# Design review: a minibinder against VirB7

The target is the type IV secretion system putative lipoprotein VirB7, from Alphaproteobacteria.

Target sequence: MKRIVLAASAALTLAACQPATEPLDGRWQVQQIAGASLGEDVDIWMAFDTANETITGFTGCNDFTAPLSSFSETIAIGPVSEVPAECASIAAATDEQRFLMVLPQVQRQILRGRSLELLPAASGSETLIRLRREDAEG

Starting binder sequence: NEKSLQSWLNLFKRYMRYGKSKGISGEEIYERILKFVKENPEFFDGLAEEYIKQLEERREEFLAA

In silico complex, binder last:
Amino acid sequence: MKRIVLAASAALTLAACQPATEPLDGRWQVQQIAGASLGEDVDIWMAFDTANETITGFTGCNDFTAPLSSFSETIAIGPVSEVPAECASIAAATDEQRFLMVLPQVQRQILRGRSLELLPAASGSETLIRLRREDAEG
Amino acid sequence: NEKSLQSWLNLFKRYMRYGKSKGISGEEIYERILKFVKENPEFFDGLAEEYIKQLEERREEFLAA
Repeated sequence: MKRIVLAASAALTLAACQPATEPLDGRWQVQQIAGASLGEDVDIWMAFDTANETITGFTGCNDFTAPLSSFSETIAIGPVSEVPAECASIAAATDEQRFLMVLPQVQRQILRGRSLELLPAASGSETLIRLRREDAEG
Repeated sequence: NEKSLQSWLNLFKRYMRYGKSKGISGEEIYERILKFVKENPEFFDGLAEEYIKQLEERREEFLAA
């Protein structure tokens, strides 16, 4: 007669540590990769979802997803998963390659209003990706 | 570095195969790639001249891709 009360209490104590809404969240348009703009008519964007630890976006050629880990200025982007598609142009293919080559190097972020910079680990290093938050229409 | 070089050469060969699958001659696709690299050197992290050299030295390899 003393065994029914103890099992329910331990399963329900989830930590109340929800992250605050992160300024990183939402959709960002890529403006530059390694200091150079995108090719003509090439569109690359990233959407961050810190609560679900995920990035979705478009490489200029393919839709993609990647794992996201972020805390303060520290950020890590895991292996990219793409839906294979054909690039519309050599410019789009080239910018996809540039984008995918720098993503694994990203380890820091600097966010200032509508500007986002993704950087490697080393202090004083050049920005890998410059982004601007997309307006409601994109 | 050698990883970047190989990645770019693989991209050029992939684009050769794609263009041929659309019925464009290999010579035309090759010339488009070469022209693009020459006109957009800032996309290649200071290595555009090496990639042009590889494209020209290995022209038949790219045409046969």

All structures and outcomes here are computed predictions, not experimental measurements.

## 1. Y15A+F43Y

The first variant mutates binder Y15, in helix 1, and F43, in a loop. Neither has assignable contacts, because the starting design cannot be placed reliably on the target. Following Y15A+F43Y, the complex is predicted to be less stable. The pose stays uncertain, so contacts offer no explanation, and the start remains the incumbent.

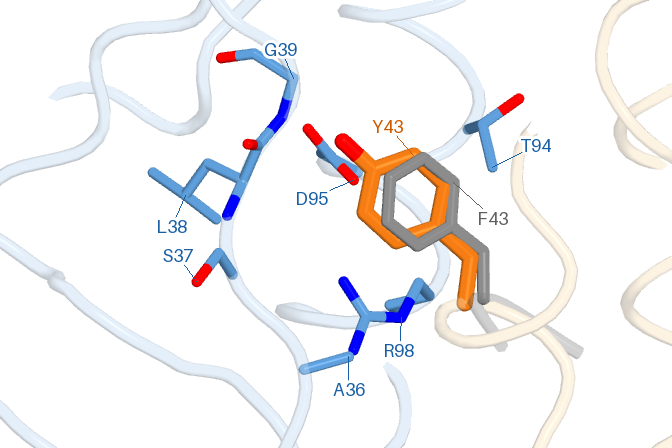
F43Y is shown with the old side chain in gray, the new one in orange, and target residues, including T94, D95 and R98, in blue. Each close-up shows one of several predicted models, with close polar atoms joined by dashes; the text follows the consensus of the predictions, so the two can differ.

## 2. L11E

Binder L11, in helix 1 and also without defined contacts, becomes glutamate. L11E likely makes the design a looser binder than the incumbent and is dropped. No dependable pose emerges to show why.

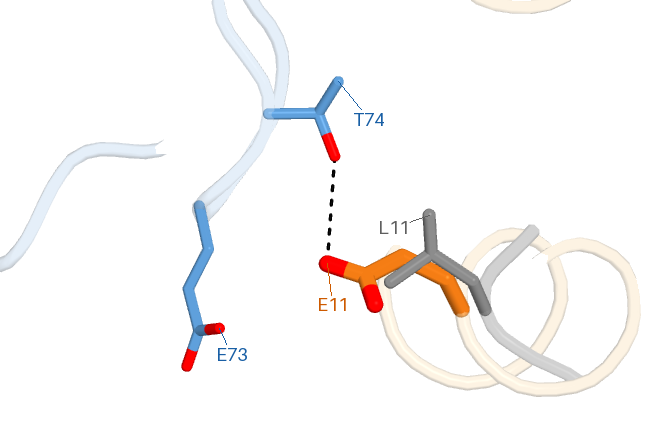
L11E is shown with target E73 and T74, the old binder laid onto the new pose.

## 3. F43K

Binder F43, whose partners are still undefined, becomes lysine. Given F43K, the binder is expected to bind the target far better, and this variant becomes the incumbent. The complex now has a clear pose, in which K43 lies against target T94 and R98 and forms a salt bridge with D95. Lysine offers a hydrocarbon stem for packing and a positive tip for the carboxylate, which plausibly outweigh the nearby like charge of target R98.

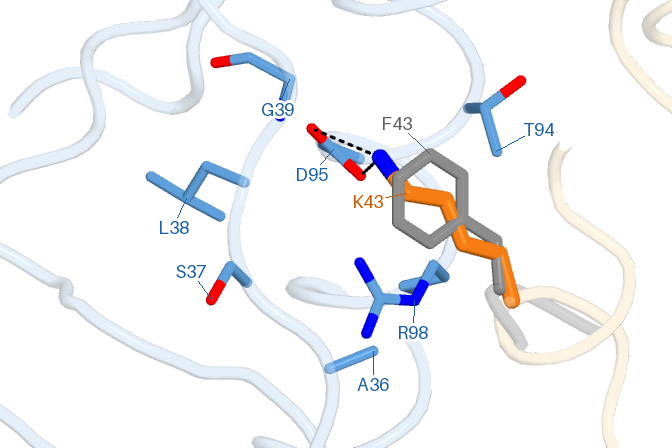
F43K is shown with target A36 to G39, T94, D95 and R98.

## 4. W8Y

Binder W8, in helix 1, rests against target T94, Q97 and R98. W8Y is predicted to be unfavorable for binding and is not kept. Tyrosine reaches target Q97 and M101 but loses T94 and R98, suggesting that one ring cannot cover the same surface as the indole.

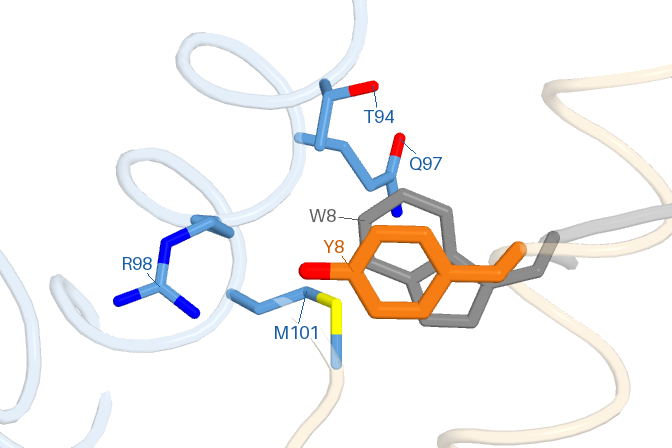
W8Y is shown with target T94, Q97, R98 and M101.

## 5. F36T

Binder F36, in helix 2, covers target I90, A91 and T94. Following F36T, the modelled complex is less stable, so F36 stays. Threonine retains only target I90 and is probably too short to span this patch. A new hydrogen bond from binder K43 to the backbone of target S37 does not make up the difference.

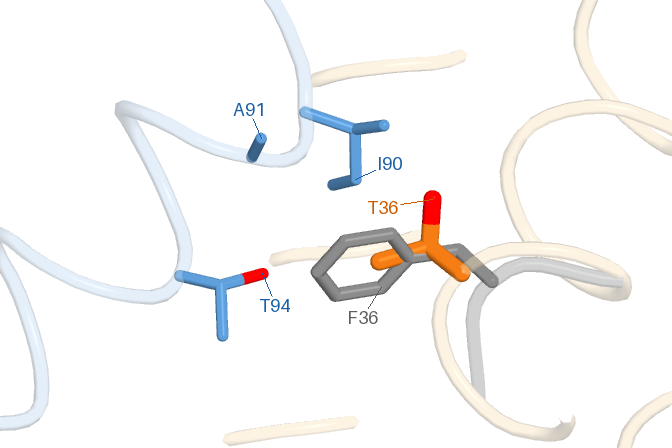
F36T is shown with target I90, A91 and T94.

## 6. S7N

Binder S7, in helix 1, only grazes target Q97. With S7N, predicted binding is about as tight as the incumbent's, and serine stays. N7 makes a backbone hydrogen bond to target Q97, and binder K43 gains a hydrogen bond to the backbone of target S37. Such bonds may add little when they merely replace bonds to water.

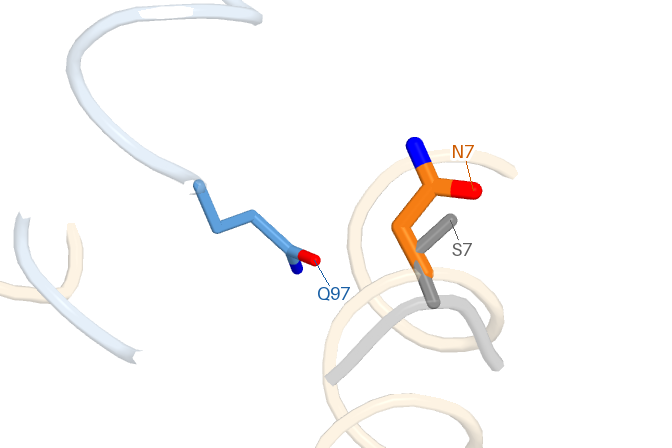
S7N is shown with target Q97.

## 7. W8F

Phenylalanine replaces binder W8, the partner of target T94, Q97 and R98. Given W8F, the binder is expected to bind far worse, and the incumbent stands. F8 holds no lasting target contact. Binder L11 shifts from target Q97 to T94, and binder Y15 loses its hydrogen bond to the backbone of target I90. Binder R14 gains a hydrogen bond to the backbone of target A85 and a salt bridge with E96. These scattered changes suggest that tryptophan helps position all of helix 1.

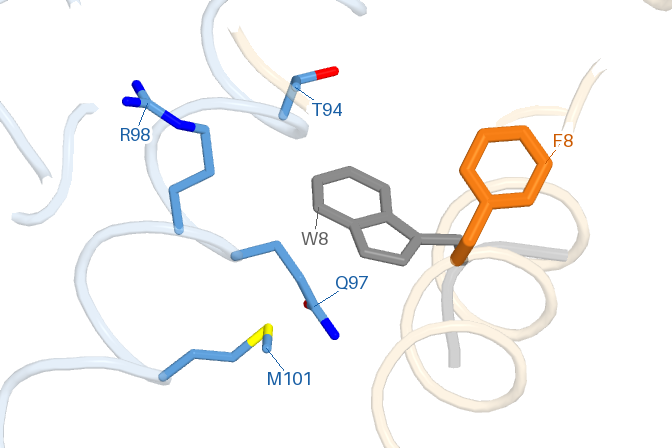
W8F is shown with target T94, Q97, R98 and M101.

## 8. L11I+K43L

Binder L11 sits against target A93 and Q97, while binder K43 meets target T94, D95 and R98. L11I+K43L is predicted to be strongly unfavorable for binding and is discarded. The variant has no reliable pose. Leucine cannot form the salt bridge, and isoleucine branches closer to the backbone, but their effects cannot be separated.

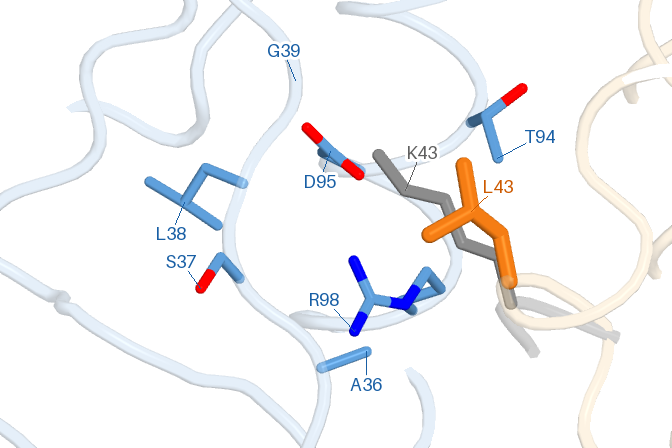
K43L is shown with target A36 to G39, T94, D95 and R98.

## 9. Y15I+D45N

Binder Y15 contacts target S89 and I90 and hydrogen-bonds to the I90 backbone, while binder loop residue D45 has no persistent partner. Following Y15I+D45N, the complex is predicted to be far more stable, and both mutations enter the incumbent.

I15 packs against target I90 without the hydrogen bond, N45 stays out of steady contact, and binder K43 loses its packing with target T94. A compact aliphatic side chain may suit I90 better, or removing the charge at binder position 45 may help. Neither mutation is tested alone.

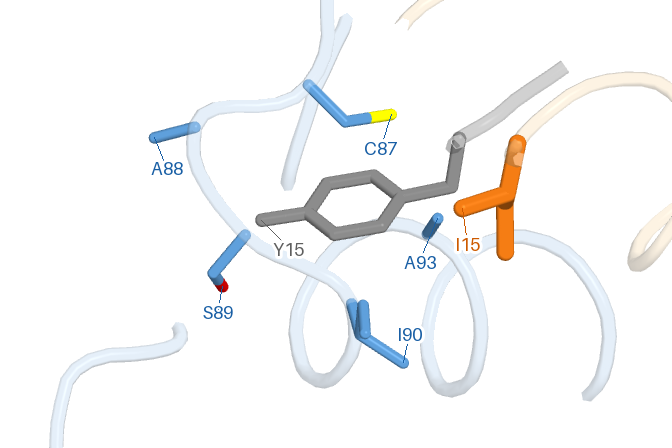
Y15I is shown with target C87, A88, S89, I90 and A93.

## 10. S4I+F12A

In binder helix 1, S4 brushes target M101 and F12 makes no regular target contact. S4I+F12A gives a predicted tighter binder, which becomes the incumbent. I4 still only brushes M101, and A12 remains off the interface. Binder K43 regains target T94, while binder E42 loses its packing against target A36. These contacts neither explain the gain nor show which mutation supplies it.

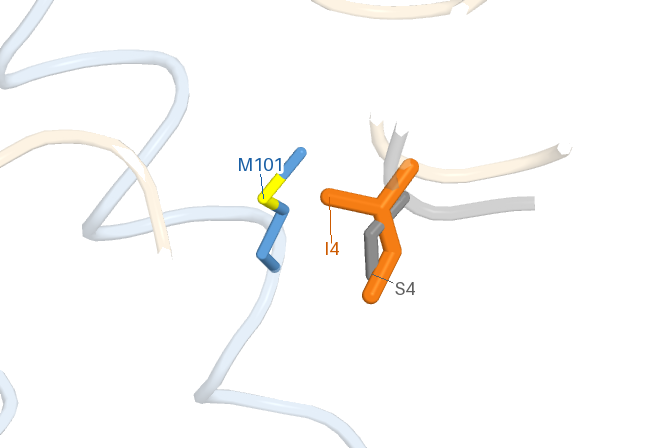
S4I is shown with target M101.

## 11. L11P+K43R

This variant replaces binder L11, which meets target A93 and Q97, and binder K43, which meets target T94, D95 and R98. Given L11P+K43R, the binder is expected to bind far worse, and neither mutation is kept. Its placement becomes uncertain. Proline probably disrupts helix 1, so the result says little about arginine alone.

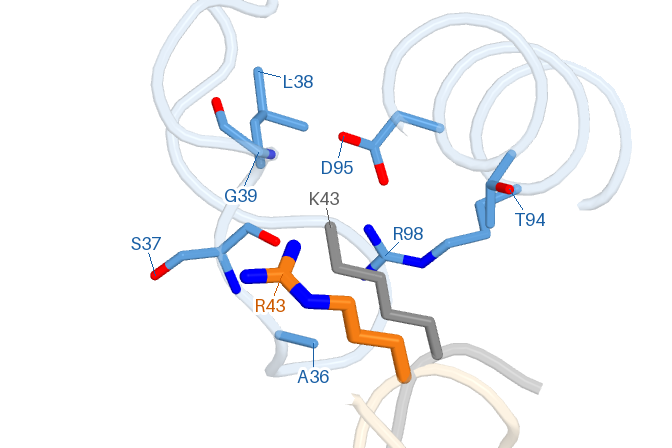
K43R is shown with target A36 to G39, T94, D95 and R98, the variant laid onto the earlier design's pose.

## 12. L11H+F36L

Binder L11 lies against target A93 and Q97, and binder F36 against target I90, A91 and T94. L11H+F36L is computed to be strongly unfavorable for binding, leaving the incumbent in place. No clear pose remains. A more polar side chain at 11 and a smaller one at 36 could each weaken packing on the target helix.

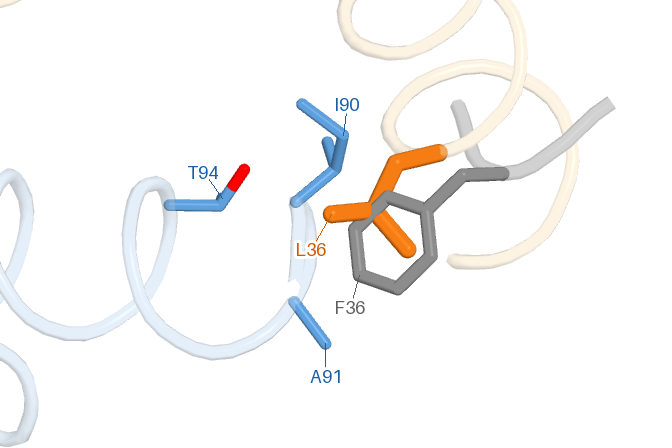
F36L is shown with target I90, A91 and T94.

## 13. W8H+F44Q

In the incumbent, W8 spans target T94, Q97, R98 and M101, and binder loop residue F44 also leans on T94. Following W8H+F44Q, the modelled complex is far less stable, and the pair is dropped. H8 hydrogen-bonds to target Q97, while Q44 scarcely reaches T94. Binder K22 loses its salt bridge with target E86, and binder K43 its packing with T94. The polar replacements seem unable to stand in for the aromatic cover around T94, though their shares are unknown.

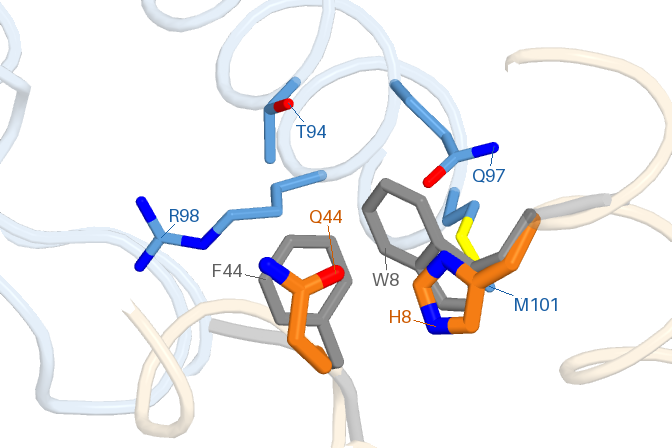
W8H+F44Q is shown with target T94, Q97, R98 and M101.

## 14. W8L

Leucine replaces binder W8 at its site on target T94, Q97, R98 and M101. W8L is predicted to make a far looser binder than the incumbent and is not kept. Only a glancing contact with target Q97 survives, suggesting that hydrophobicity without the indole's size and shape is insufficient.

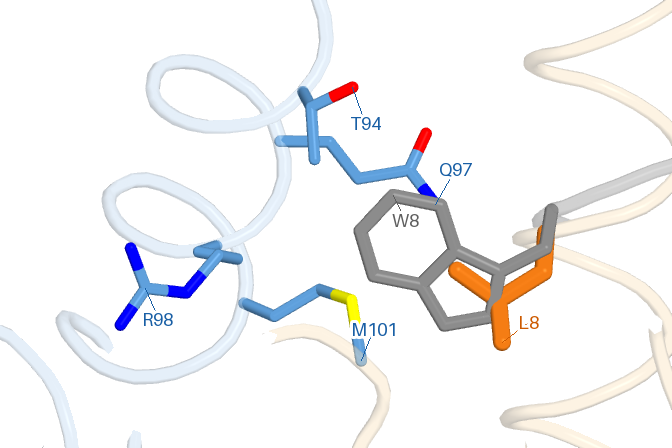
W8L is shown with target T94, Q97, R98 and M101.

## 15. Y18Q

Binder Y18, in helix 1, packs against target loop residue E86 and hydrogen-bonds to it. Given Y18Q, the binder is expected to bind about as well, and the incumbent is retained. Q18 only skims target E86 and C87, so the tyrosine's contacts appear to contribute little.

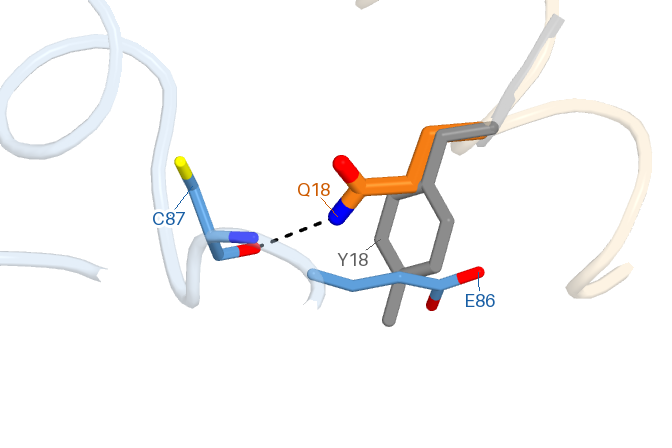
Y18Q is shown with target E86 and C87.

## 16. W8Y+I15F

Binder W8 covers target T94, Q97, R98 and M101, and binder I15 now touches target I90 and A93. W8Y+I15F is predicted to be strongly unfavorable for binding and is set aside. Y8 keeps only target M101, while F15 meets target S89 and I90 but not A93. W8Y alone is already unfavorable in an earlier incumbent, so any added cost of I15F is uncertain.

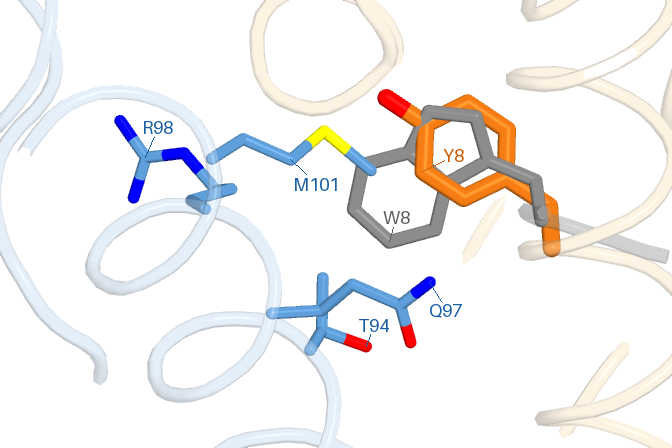
W8Y is shown with target T94, Q97, R98 and M101.

## 17. F44R

Binder F44, which rests on target T94, becomes arginine. Following F44R, the complex is predicted to be far less stable, so F44 stays. The binder can no longer be placed reliably. The ring may hold the binder loop against the target, a role poorly suited to a flexible, polar side chain.

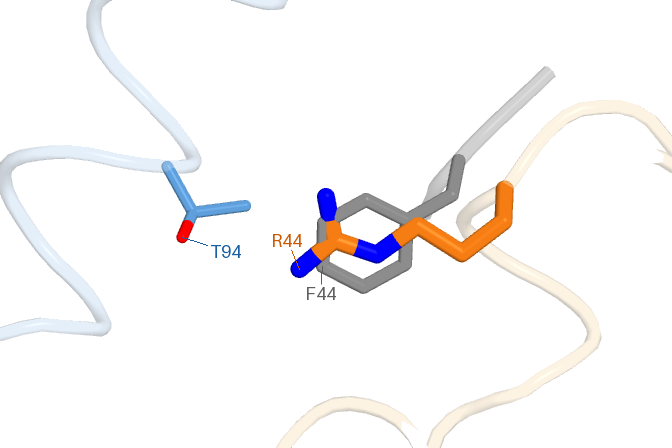
F44R is shown with target T94, the variant laid onto the earlier design's pose.

## 18. W8F+F36H

Binder W8 contacts target T94, Q97, R98 and M101, and binder F36 contacts target I90, A91 and T94. W8F+F36H is expected to make a far looser binder than the incumbent and is not kept.

F8 loses only target T94, while H36 retains the old partners and adds a hydrogen bond to T94. Binder K43 gains a backbone hydrogen bond to target R98 but stops packing against T94. Thinner packing there may outweigh the new bonds. W8F alone is strongly unfavorable in variant 7, so the role of F36H is unresolved.

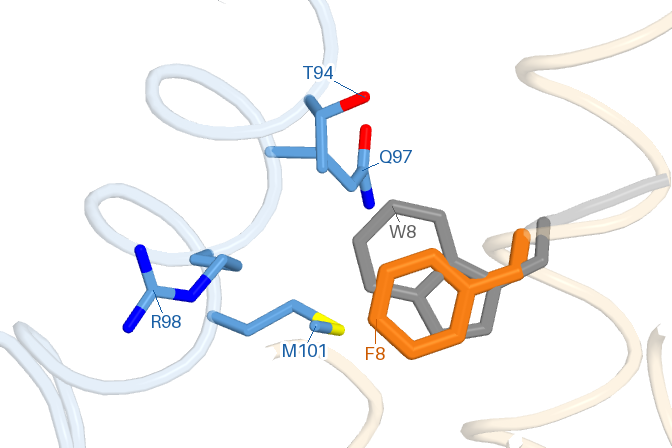
W8F is shown with target T94, Q97, R98 and M101.

## The best-ranked design

Variant 10 ranks highest. It carries S4I+F12A+Y15I+F43K+D45N, has a confidently modelled interface, and is predicted to bind far better than the start.

Final binder sequence: NEKILQSWLNLAKRIMRYGKSKGISGEEIYERILKFVKENPEKFNGLAEEYIKQLEERREEFLAA

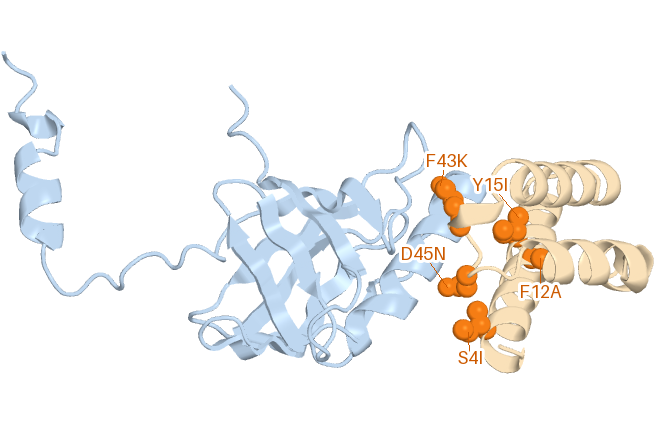
The whole final complex is shown with the target in pale blue, the binder in pale orange, and side chains that differ from the start as orange spheres.

## What this target wants from a binder

The predictions favor broad nonpolar packing along the target's helical surface from I90 to M101, centered on T94. Binder position 8 favors tryptophan: every smaller replacement tried loses T94 and ranks lower. Phenylalanine is favored at binder 36, over target I90, A91 and T94, and at binder 44, against T94. Lysine at binder 43, paired with target D95, gives the only predicted gain traced to a single mutation.

The predictions also favor leucine at binder 11, against target A93 and Q97, and isoleucine at binder 15, against target I90 and A93. I15 is supported only in combination, as are binder I4, A12 and N45. Binder R14 and K22 form salt bridges with target E96 and E86, respectively, but are never mutated, while binder positions 7 and 18 tolerate the polar replacements tried.

The predictions argue against shrinking the side chains at binder 8 or 36, placing glutamate at 11 or arginine at 44, and, less directly, putting proline in helix 1. In none of these variants do added hydrogen bonds compensate for lost aromatic packing on target T94.